The target is a tetratricopeptide repeat protein from Mixta, possibly just one domain of it. The site is a mostly helical surface with adjoining loops, and the binder is a 94-residue minibinder. All structures and binding outcomes here are computed predictions, not measurements.

Target sequence: MKKYAISDKAGKKEALEGIAILAHKNKLNENVIRIYVSLFSSNGEYKEAIKVLESLNKESPASALLLQECMLKDRIHHHDLACYKKALSIAENKGVRNTDHLIVLYFSGDKRFNEEKEKYLSHNSNDSIISIFDKERDAVLKEIYPN

Starting binder: DSDDLIILIRIVLVVMKMFGKGDEGFSRYNKYQLLESFYNLLKEFVSESGEDEDLEELLEVFRRVIDSMGSEGFEEAQEEFIEKLEEVLEKREQ

Predicted structure:
Amino acid sequence: MKKYAISDKAGKKEALEGIAILAHKNKLNENVIRIYVSLFSSNGEYKEAIKVLESLNKESPASALLLQECMLKDRIHHHDLACYKKALSIAENKGVRNTDHLIVLYFSGDKRFNEEKEKYLSHNSNDSIISIFDKERDAVLKEIYPN
Amino acid sequence: DSDDLIILIRIVLVVMKMFGKGDEGFSRYNKYQLLESFYNLLKEFVSESGEDEDLEELLEVFRRVIDSMGSEGFEEAQEEFIEKLEEVLEKREQ
């Protein structure tokens, strides 16, 4: 319906404007930045999401947020292996062993990926998100960032 | 900050109205992560503004929505959450 489609676009614009206000007031809050990145990425505005992540990661890099920066740059054809290796180093120095660690292993081309994936799945057999990494790199990026 | 809380609640309301009605810019991976980020941020703001029974109930309803993702109860939980979000916004327009 025409009114529904217009309402969805106006609603999305309102959400983007609102989170931009919150991000300006809360520049180092990880949850604010995660929401900002997610909403702007969902609208295909990858360069804006990258800009905010670069600012945050320069001050206080966390492995998960640096990983998002690396992947978004990769999604717009600016592949940077060193970015992924830095994110991997940060995660391992802090002992992080979650799904973001697996994703960093995958994009780093780290030989441990398949072994660590098997370990993760042995404890989390119903996690369908990890199955997207059976695809090639570019297909995975498109699945995470479909616009 | 009370203004920041209102802004956040409006964002959550808009996004919840879009979910399940065909916004395909969100991958399955990103939907769950987005809702968790909203929940954690809302919890931070509610804690900072002083505890209010209505806001604590809002958080409880929100947790049920997140926990029901991918199950048959999601639509019902979603409708309840949207109604609660609208109630909280109406009270704060005064």

Each mutant is made from the working design, the best so far, and compared with it.

## Aromatics on helix 2

What does F38W/N40Y do to the starting binder? Predicted binding is essentially unchanged. Tryptophan rests on target Ile35 as phenylalanine did, while binder position 40 still only grazes target Asn31. The extra bulk finds no new partner.

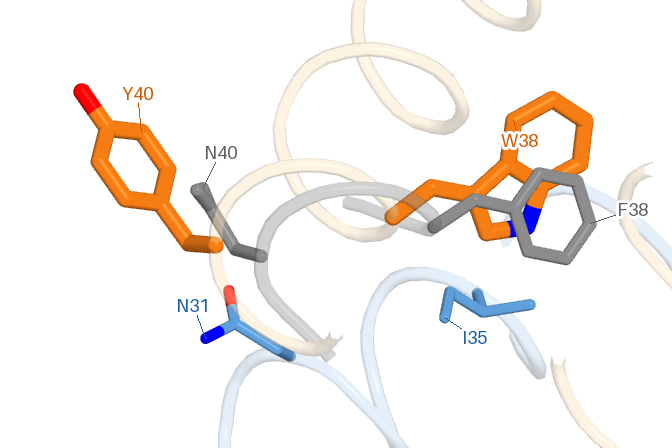
F38W/N40Y beside target Asn31 and Ile35, with old side chains gray, new ones orange and target residues blue. Dashes in these pictures mark polar contacts in a single prediction; the text goes by what most predictions agree on, which may be fewer bonds.

## Positions 8, 11 and 29

How does L8K/I11V/Y29F, spanning helices 1 and 2, fare? It ranks far worse. Binder Ile11 covers target Ala15, Gly18 and Ile19, but the shorter valine keeps only Gly18. Binder Lys8 retains target Leu22, and Phe29 retains target Ile103 and Ile129 while adding Ile144. Lost packing at position 11 is a plausible cause, though it is not isolated.

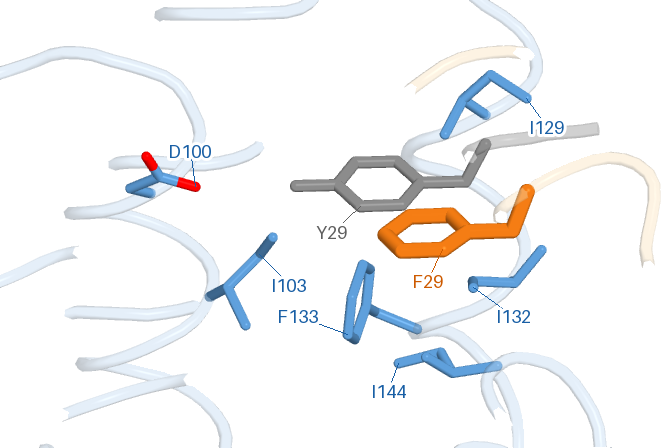
Y29F among target Ile103, Ile129 and Ile144.

## Positions 11, 18 and 30

And I11Y/M18E/N30Y, on the same helices? Predicted binding is greatly reduced. Binder Tyr11 trades target Gly18 for Ile35 and Leu39, and Tyr30 hydrogen-bonds to the backbone of target Ser38 instead of Ile144. Position 18 remains peripheral. The binder shifts and its Phe26 leaves target Leu39 and Ser42, suggesting that the rings are hard to accommodate.

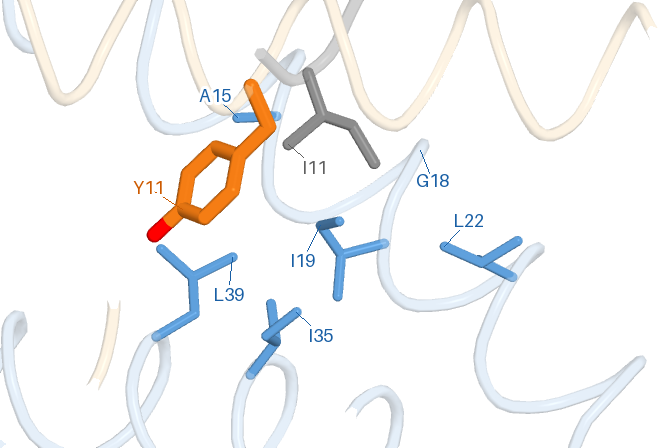
I11Y with target Ala15, Gly18, Ile19, Ile35 and Leu39.

## Helix 1 and the loop

What if L8K joins two loop substitutions, as L8K/D23A/E24P? The ranking hardly moves. Binder Lys8 again meets target Leu22, Ala23 brushes target Asp8, and the Pro24 backbone gains a hydrogen bond to target Lys12. Lysine therefore seems tolerable at position 8.

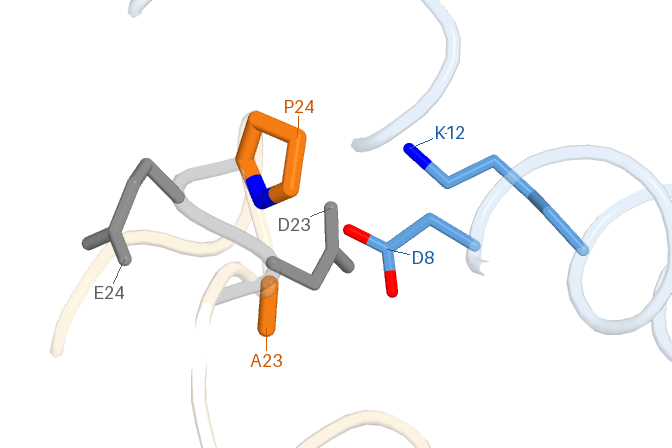
D23A/E24P near target Asp8 and Lys12.

## Positions 4 and 34

Does D4Y/L34T matter? Predicted binding stays about level. On helix 1, binder Tyr4 gives up aspartate's salt bridge to target Lys25 but adds packing with Ile21. On helix 2, Thr34 exchanges leucine's contact with target Ile35 for a hydrogen bond to Ser38. These trades may cancel.

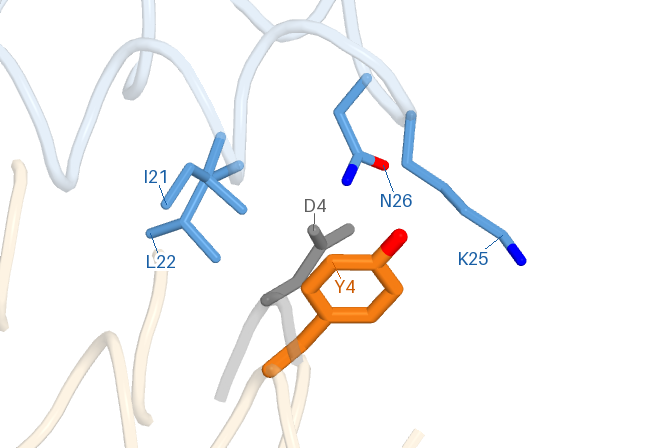
D4Y beside target Ile21, Leu22 and Lys25.

## Methionine at 29

How does L8K/Y29M compare? It comes out behind in the prediction. Binder Lys8 now only skims target Leu22, and Met29 keeps target Ile129 but swaps Ile103 for Ile144. Since L8K was tolerated in another combination, suspicion falls on methionine, without proof.

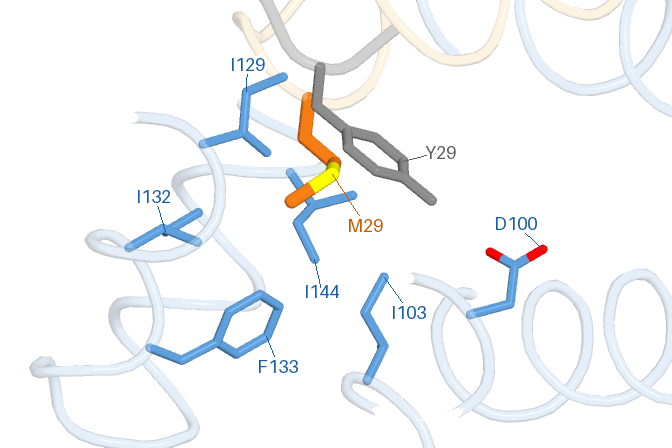
Y29M among target Ile103, Ile129 and Ile144.

## A ring at 14

What about R10H/V14Y on helix 1? Predicted binding is about the same. Binder His10 loses arginine's faint contact with target Glu14, while Tyr14 extends valine's reach from target Gly11 to Lys12 and Ala15. Covering more surface brings no evident gain.

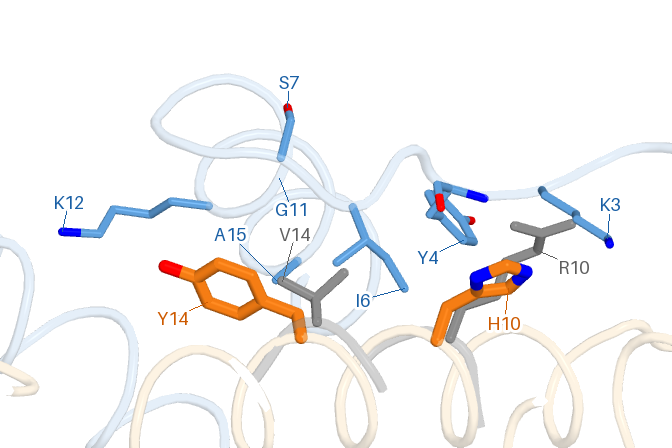
R10H/V14Y near target Gly11, Lys12 and Ala15.

## Trimming position 7

Does I7V/R10H, also on helix 1, change things? It ranks alongside the working design. Binder His10 again has no stable partner, and Val7 preserves isoleucine's contacts with target Gly18 and Leu22, so a smaller branched side chain apparently suffices.

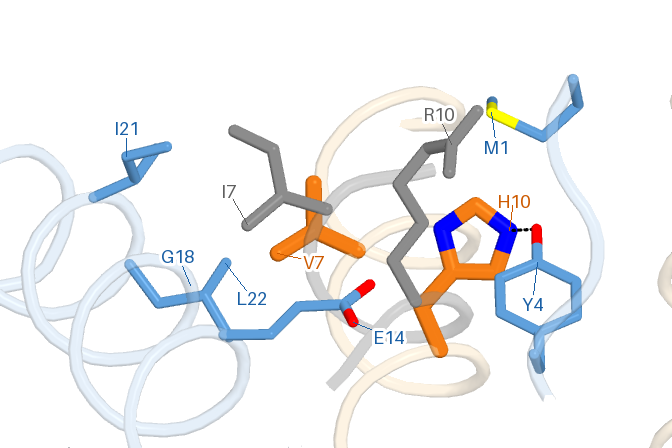
I7V/R10H near target Glu14, Gly18 and Leu22.

## Replacing rings on helix 2

What follows from Y29K/F38I/F45Q? Predicted binding is effectively unchanged. Binder Lys29 keeps target Ile129 but loses Ile103, Ile38 still meets target Ile35, and position 45 stays off the interface. Tyr29 thus looks replaceable, and losing Ile103 cannot alone explain the methionine result.

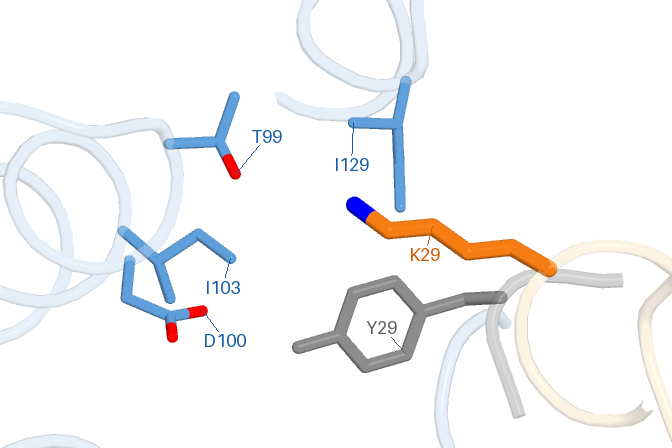
Y29K near target Ile103 and Ile129.

## Amides on helix 2

How does S37N/F38Q/F74L do? The prediction is much the same. Binder Asn37 adds target Arg34 to serine's contact with Ile35, which Gln38 also retains. Position 74, on helix 4, has no steady contact before or after. Position 38 appears to accept varied chemistry.

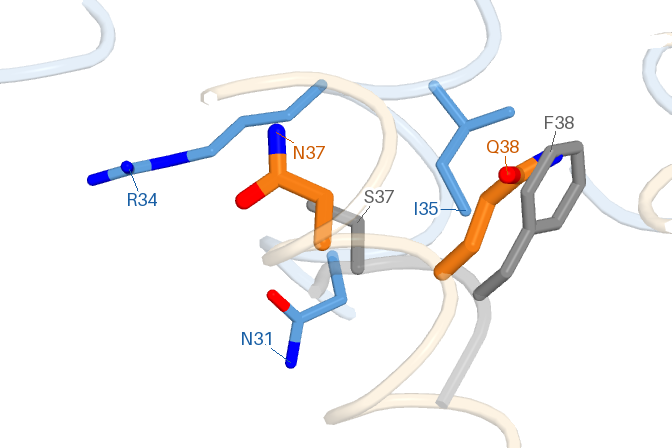
S37N/F38Q beside target Asn31, Arg34 and Ile35.

## Positions 14 and 25

What does V14N/G25S, in helix 1 and the following loop, bring? Predicted binding is improved. Binder Asn14 keeps valine's contact with target Gly11 and adds a hydrogen bond to Glu14. Where glycine made only glancing contacts, Ser25 hydrogen-bonds to target Lys12 and, through its backbone, Asn147. Small polar groups seem to suit these charged neighbors, though the credit cannot be divided. This mutant becomes the working design.

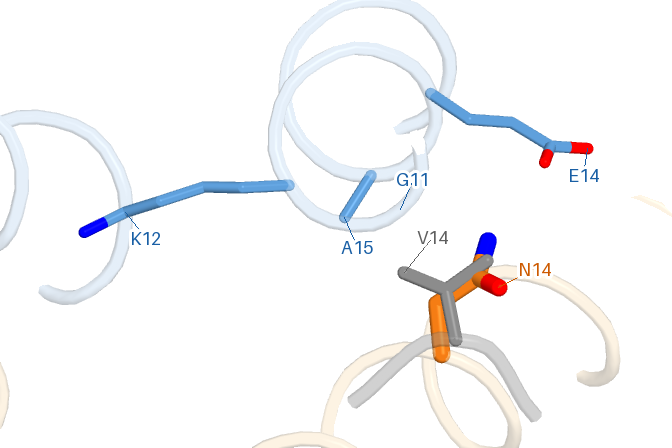
V14N among target Gly11, Lys12, Glu14 and Ala15.

## Positions 14, 28 and 30

How does N14D/R28L/N30A compare with it? It ranks worse. Binder Asp14 replaces the hydrogen bond to target Glu14 with a close approach of like charges. On helix 2, Leu28 loses arginine's hydrogen bond to target Ser128 and its packing with Ile129, while Ala30 sheds most of asparagine's light contacts. Repulsion and lost contacts may both contribute.

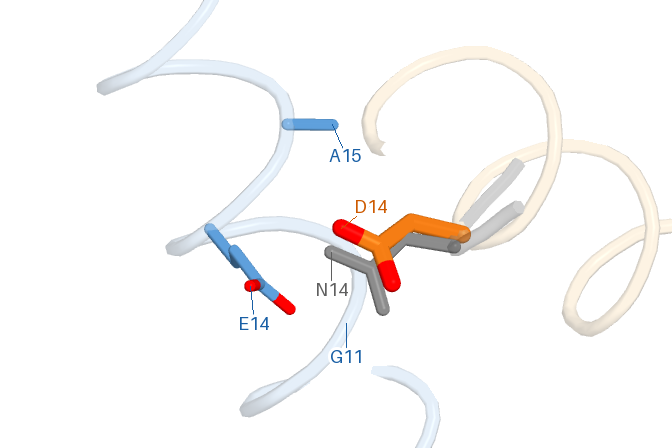
N14D near target Gly11, Glu14 and Ala15.

## Positions 21, 30 and 32

What about K21A/N30M/Y32E, across helices 1 and 2? It is predicted to boost binding. Binder Met30 settles against target Ser41, Ser42 and Tyr145, which asparagine only brushed. Ala21 forfeits lysine's salt bridge to target Asp8, and Glu32 trades tyrosine's contact with target Ile129 for a position near the like-charged Asp127. Those look like costs, so methionine's flexible, nonpolar chain is the likeliest benefit, although untested alone. The working design takes all three substitutions.

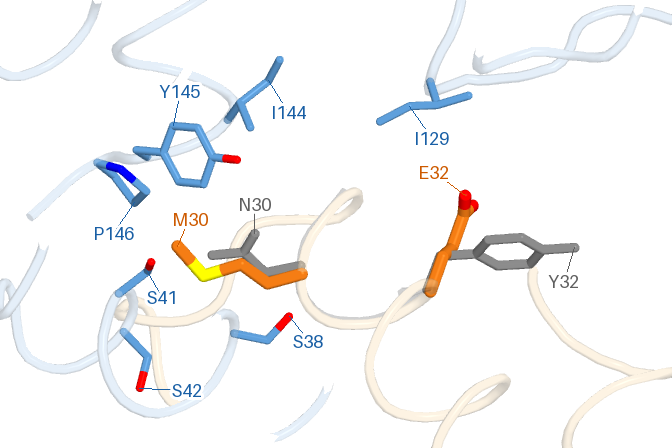
N30M/Y32E with target Ser41, Ser42, Ile129 and Tyr145.

## Positions 1 and 36

Does D1Q/E36Y make a difference? Predicted binding holds steady. At the binder's N-terminus, Gln1 drops the salt bridge to target Lys25, and on helix 2, Tyr36 loses a faint contact with target Arg34. Both interactions appear dispensable.

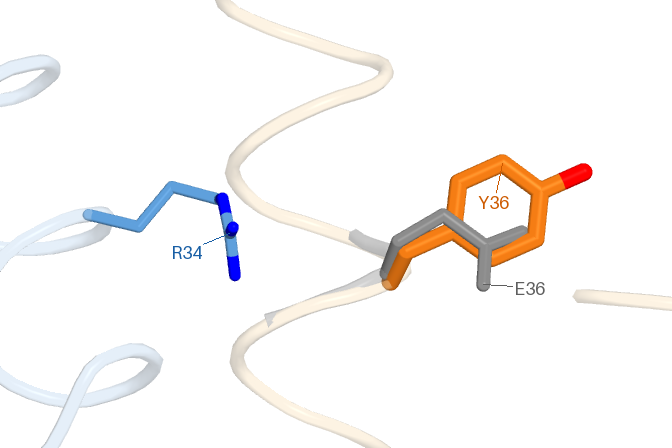
E36Y near target Arg34.

## Positions 15 and 33

How does V15F/Q33E, on helices 1 and 2, fare? It is predicted to diminish binding. Binder Phe15 presses against target Ala15 and Leu39, which valine only skimmed. Glu33 turns a hydrogen bond with target Arg34 into a salt bridge and keeps the bond to Gln68. These look favorable, but binder Asn14, Met18 and Phe26 lose packing, perhaps displaced by the ring.

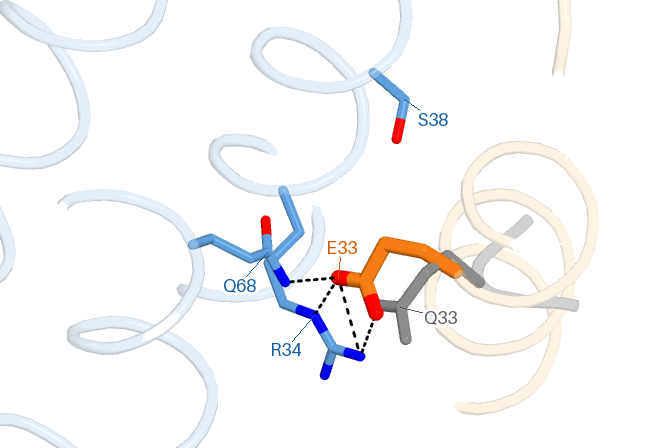
Q33E with target Arg34, Ser38 and Gln68.

## Positions 7, 14 and 40

And I7W/N14D/N40S, on the same helices? Predicted binding is reduced. Binder Trp7 adds target Ile21 to Gly18 and Leu22, and Ser40 remains marginal at target Asn31. Asp14 again loses the hydrogen bond and sits near target Glu14, while binder Arg10 loses its salt bridge to that glutamate. The recurrence points toward charge repulsion.

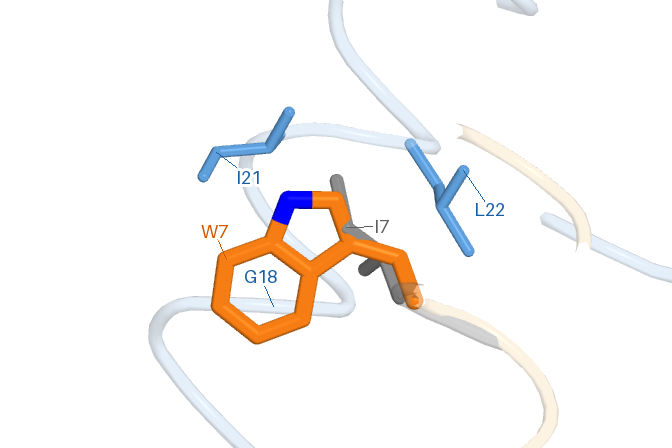
I7W against target Gly18, Ile21 and Leu22.

## Arginines at 14 and 27

What does N14R/S27R do? It falls behind in the prediction. Binder Arg14 forms a salt bridge to target Glu14 in place of the hydrogen bond. In the loop, Arg27 pairs with target Glu143 but abandons serine's packing and hydrogen bond with target Ile144. Binder Tyr29 also leaves target Gln68 and Met71. These losses may outweigh the new charge pairs.

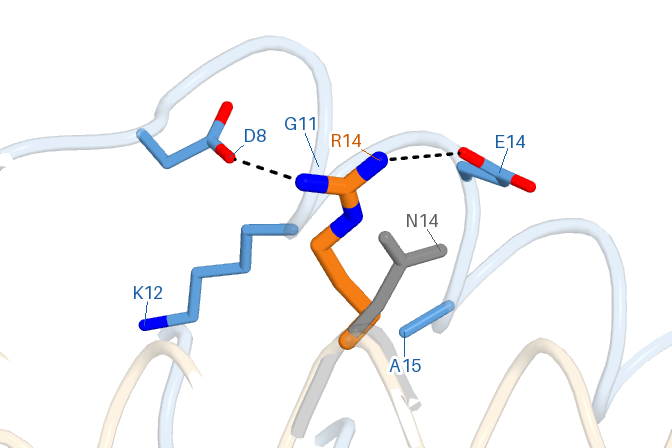
N14R near target Gly11, Lys12 and Glu14.

## What the target wants

The best design carries V14N/K21A/G25S/N30M/Y32E. It ranks far better than the start, with a confidently predicted interface.

Final binder: DSDDLIILIRIVLNVMKMFGAGDESFSRYMKEQLLESFYNLLKEFVSESGEDEDLEELLEVFRRVIDSMGSEGFEEAQEEFIEKLEEVLEKREQ

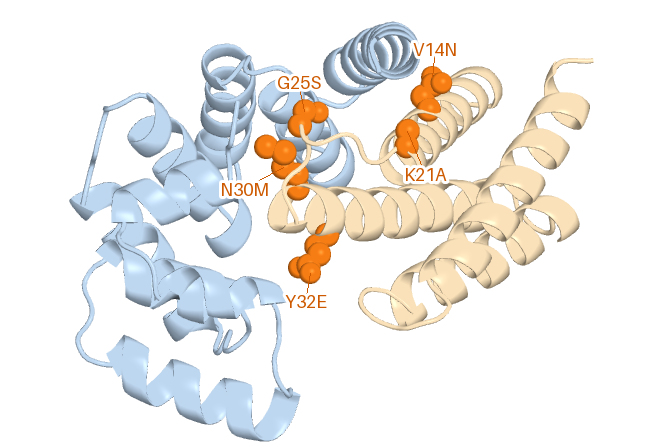
The final complex, target pale blue and binder pale orange, with side chains that differ from the start as orange spheres.

On binder helix 1, the predictions favor a branched nonpolar residue at 7 against target Gly18 and Leu22, isoleucine at 11 over target Ala15, Gly18 and Ile19, and a neutral hydrogen-bond donor at 14 facing target Glu14. In the loop, they favor Ser25 reaching target Lys12 and Asn147, Phe26 on target Leu39 and Ser42, and Ser27 at target Ile144.

On helix 2, they favor Arg28 at target Ser128 and a flexible nonpolar chain at 30 against target Ser41, Ser42 and Tyr145. Binder Tyr29 fits among target Ile103, Ile129 and Ile144, although lysine was tolerated earlier. Positions 34, 37 and 38 cover target Ile35 and accept some variety.

The predictions argue against shrinking or enlarging binder Ile11, placing either charge at 14, or adding bulk at 15 or 27, though each was tried only alongside other substitutions. Extra salt bridges and larger rings do not reliably improve predicted binding, particularly when existing contacts are lost with them.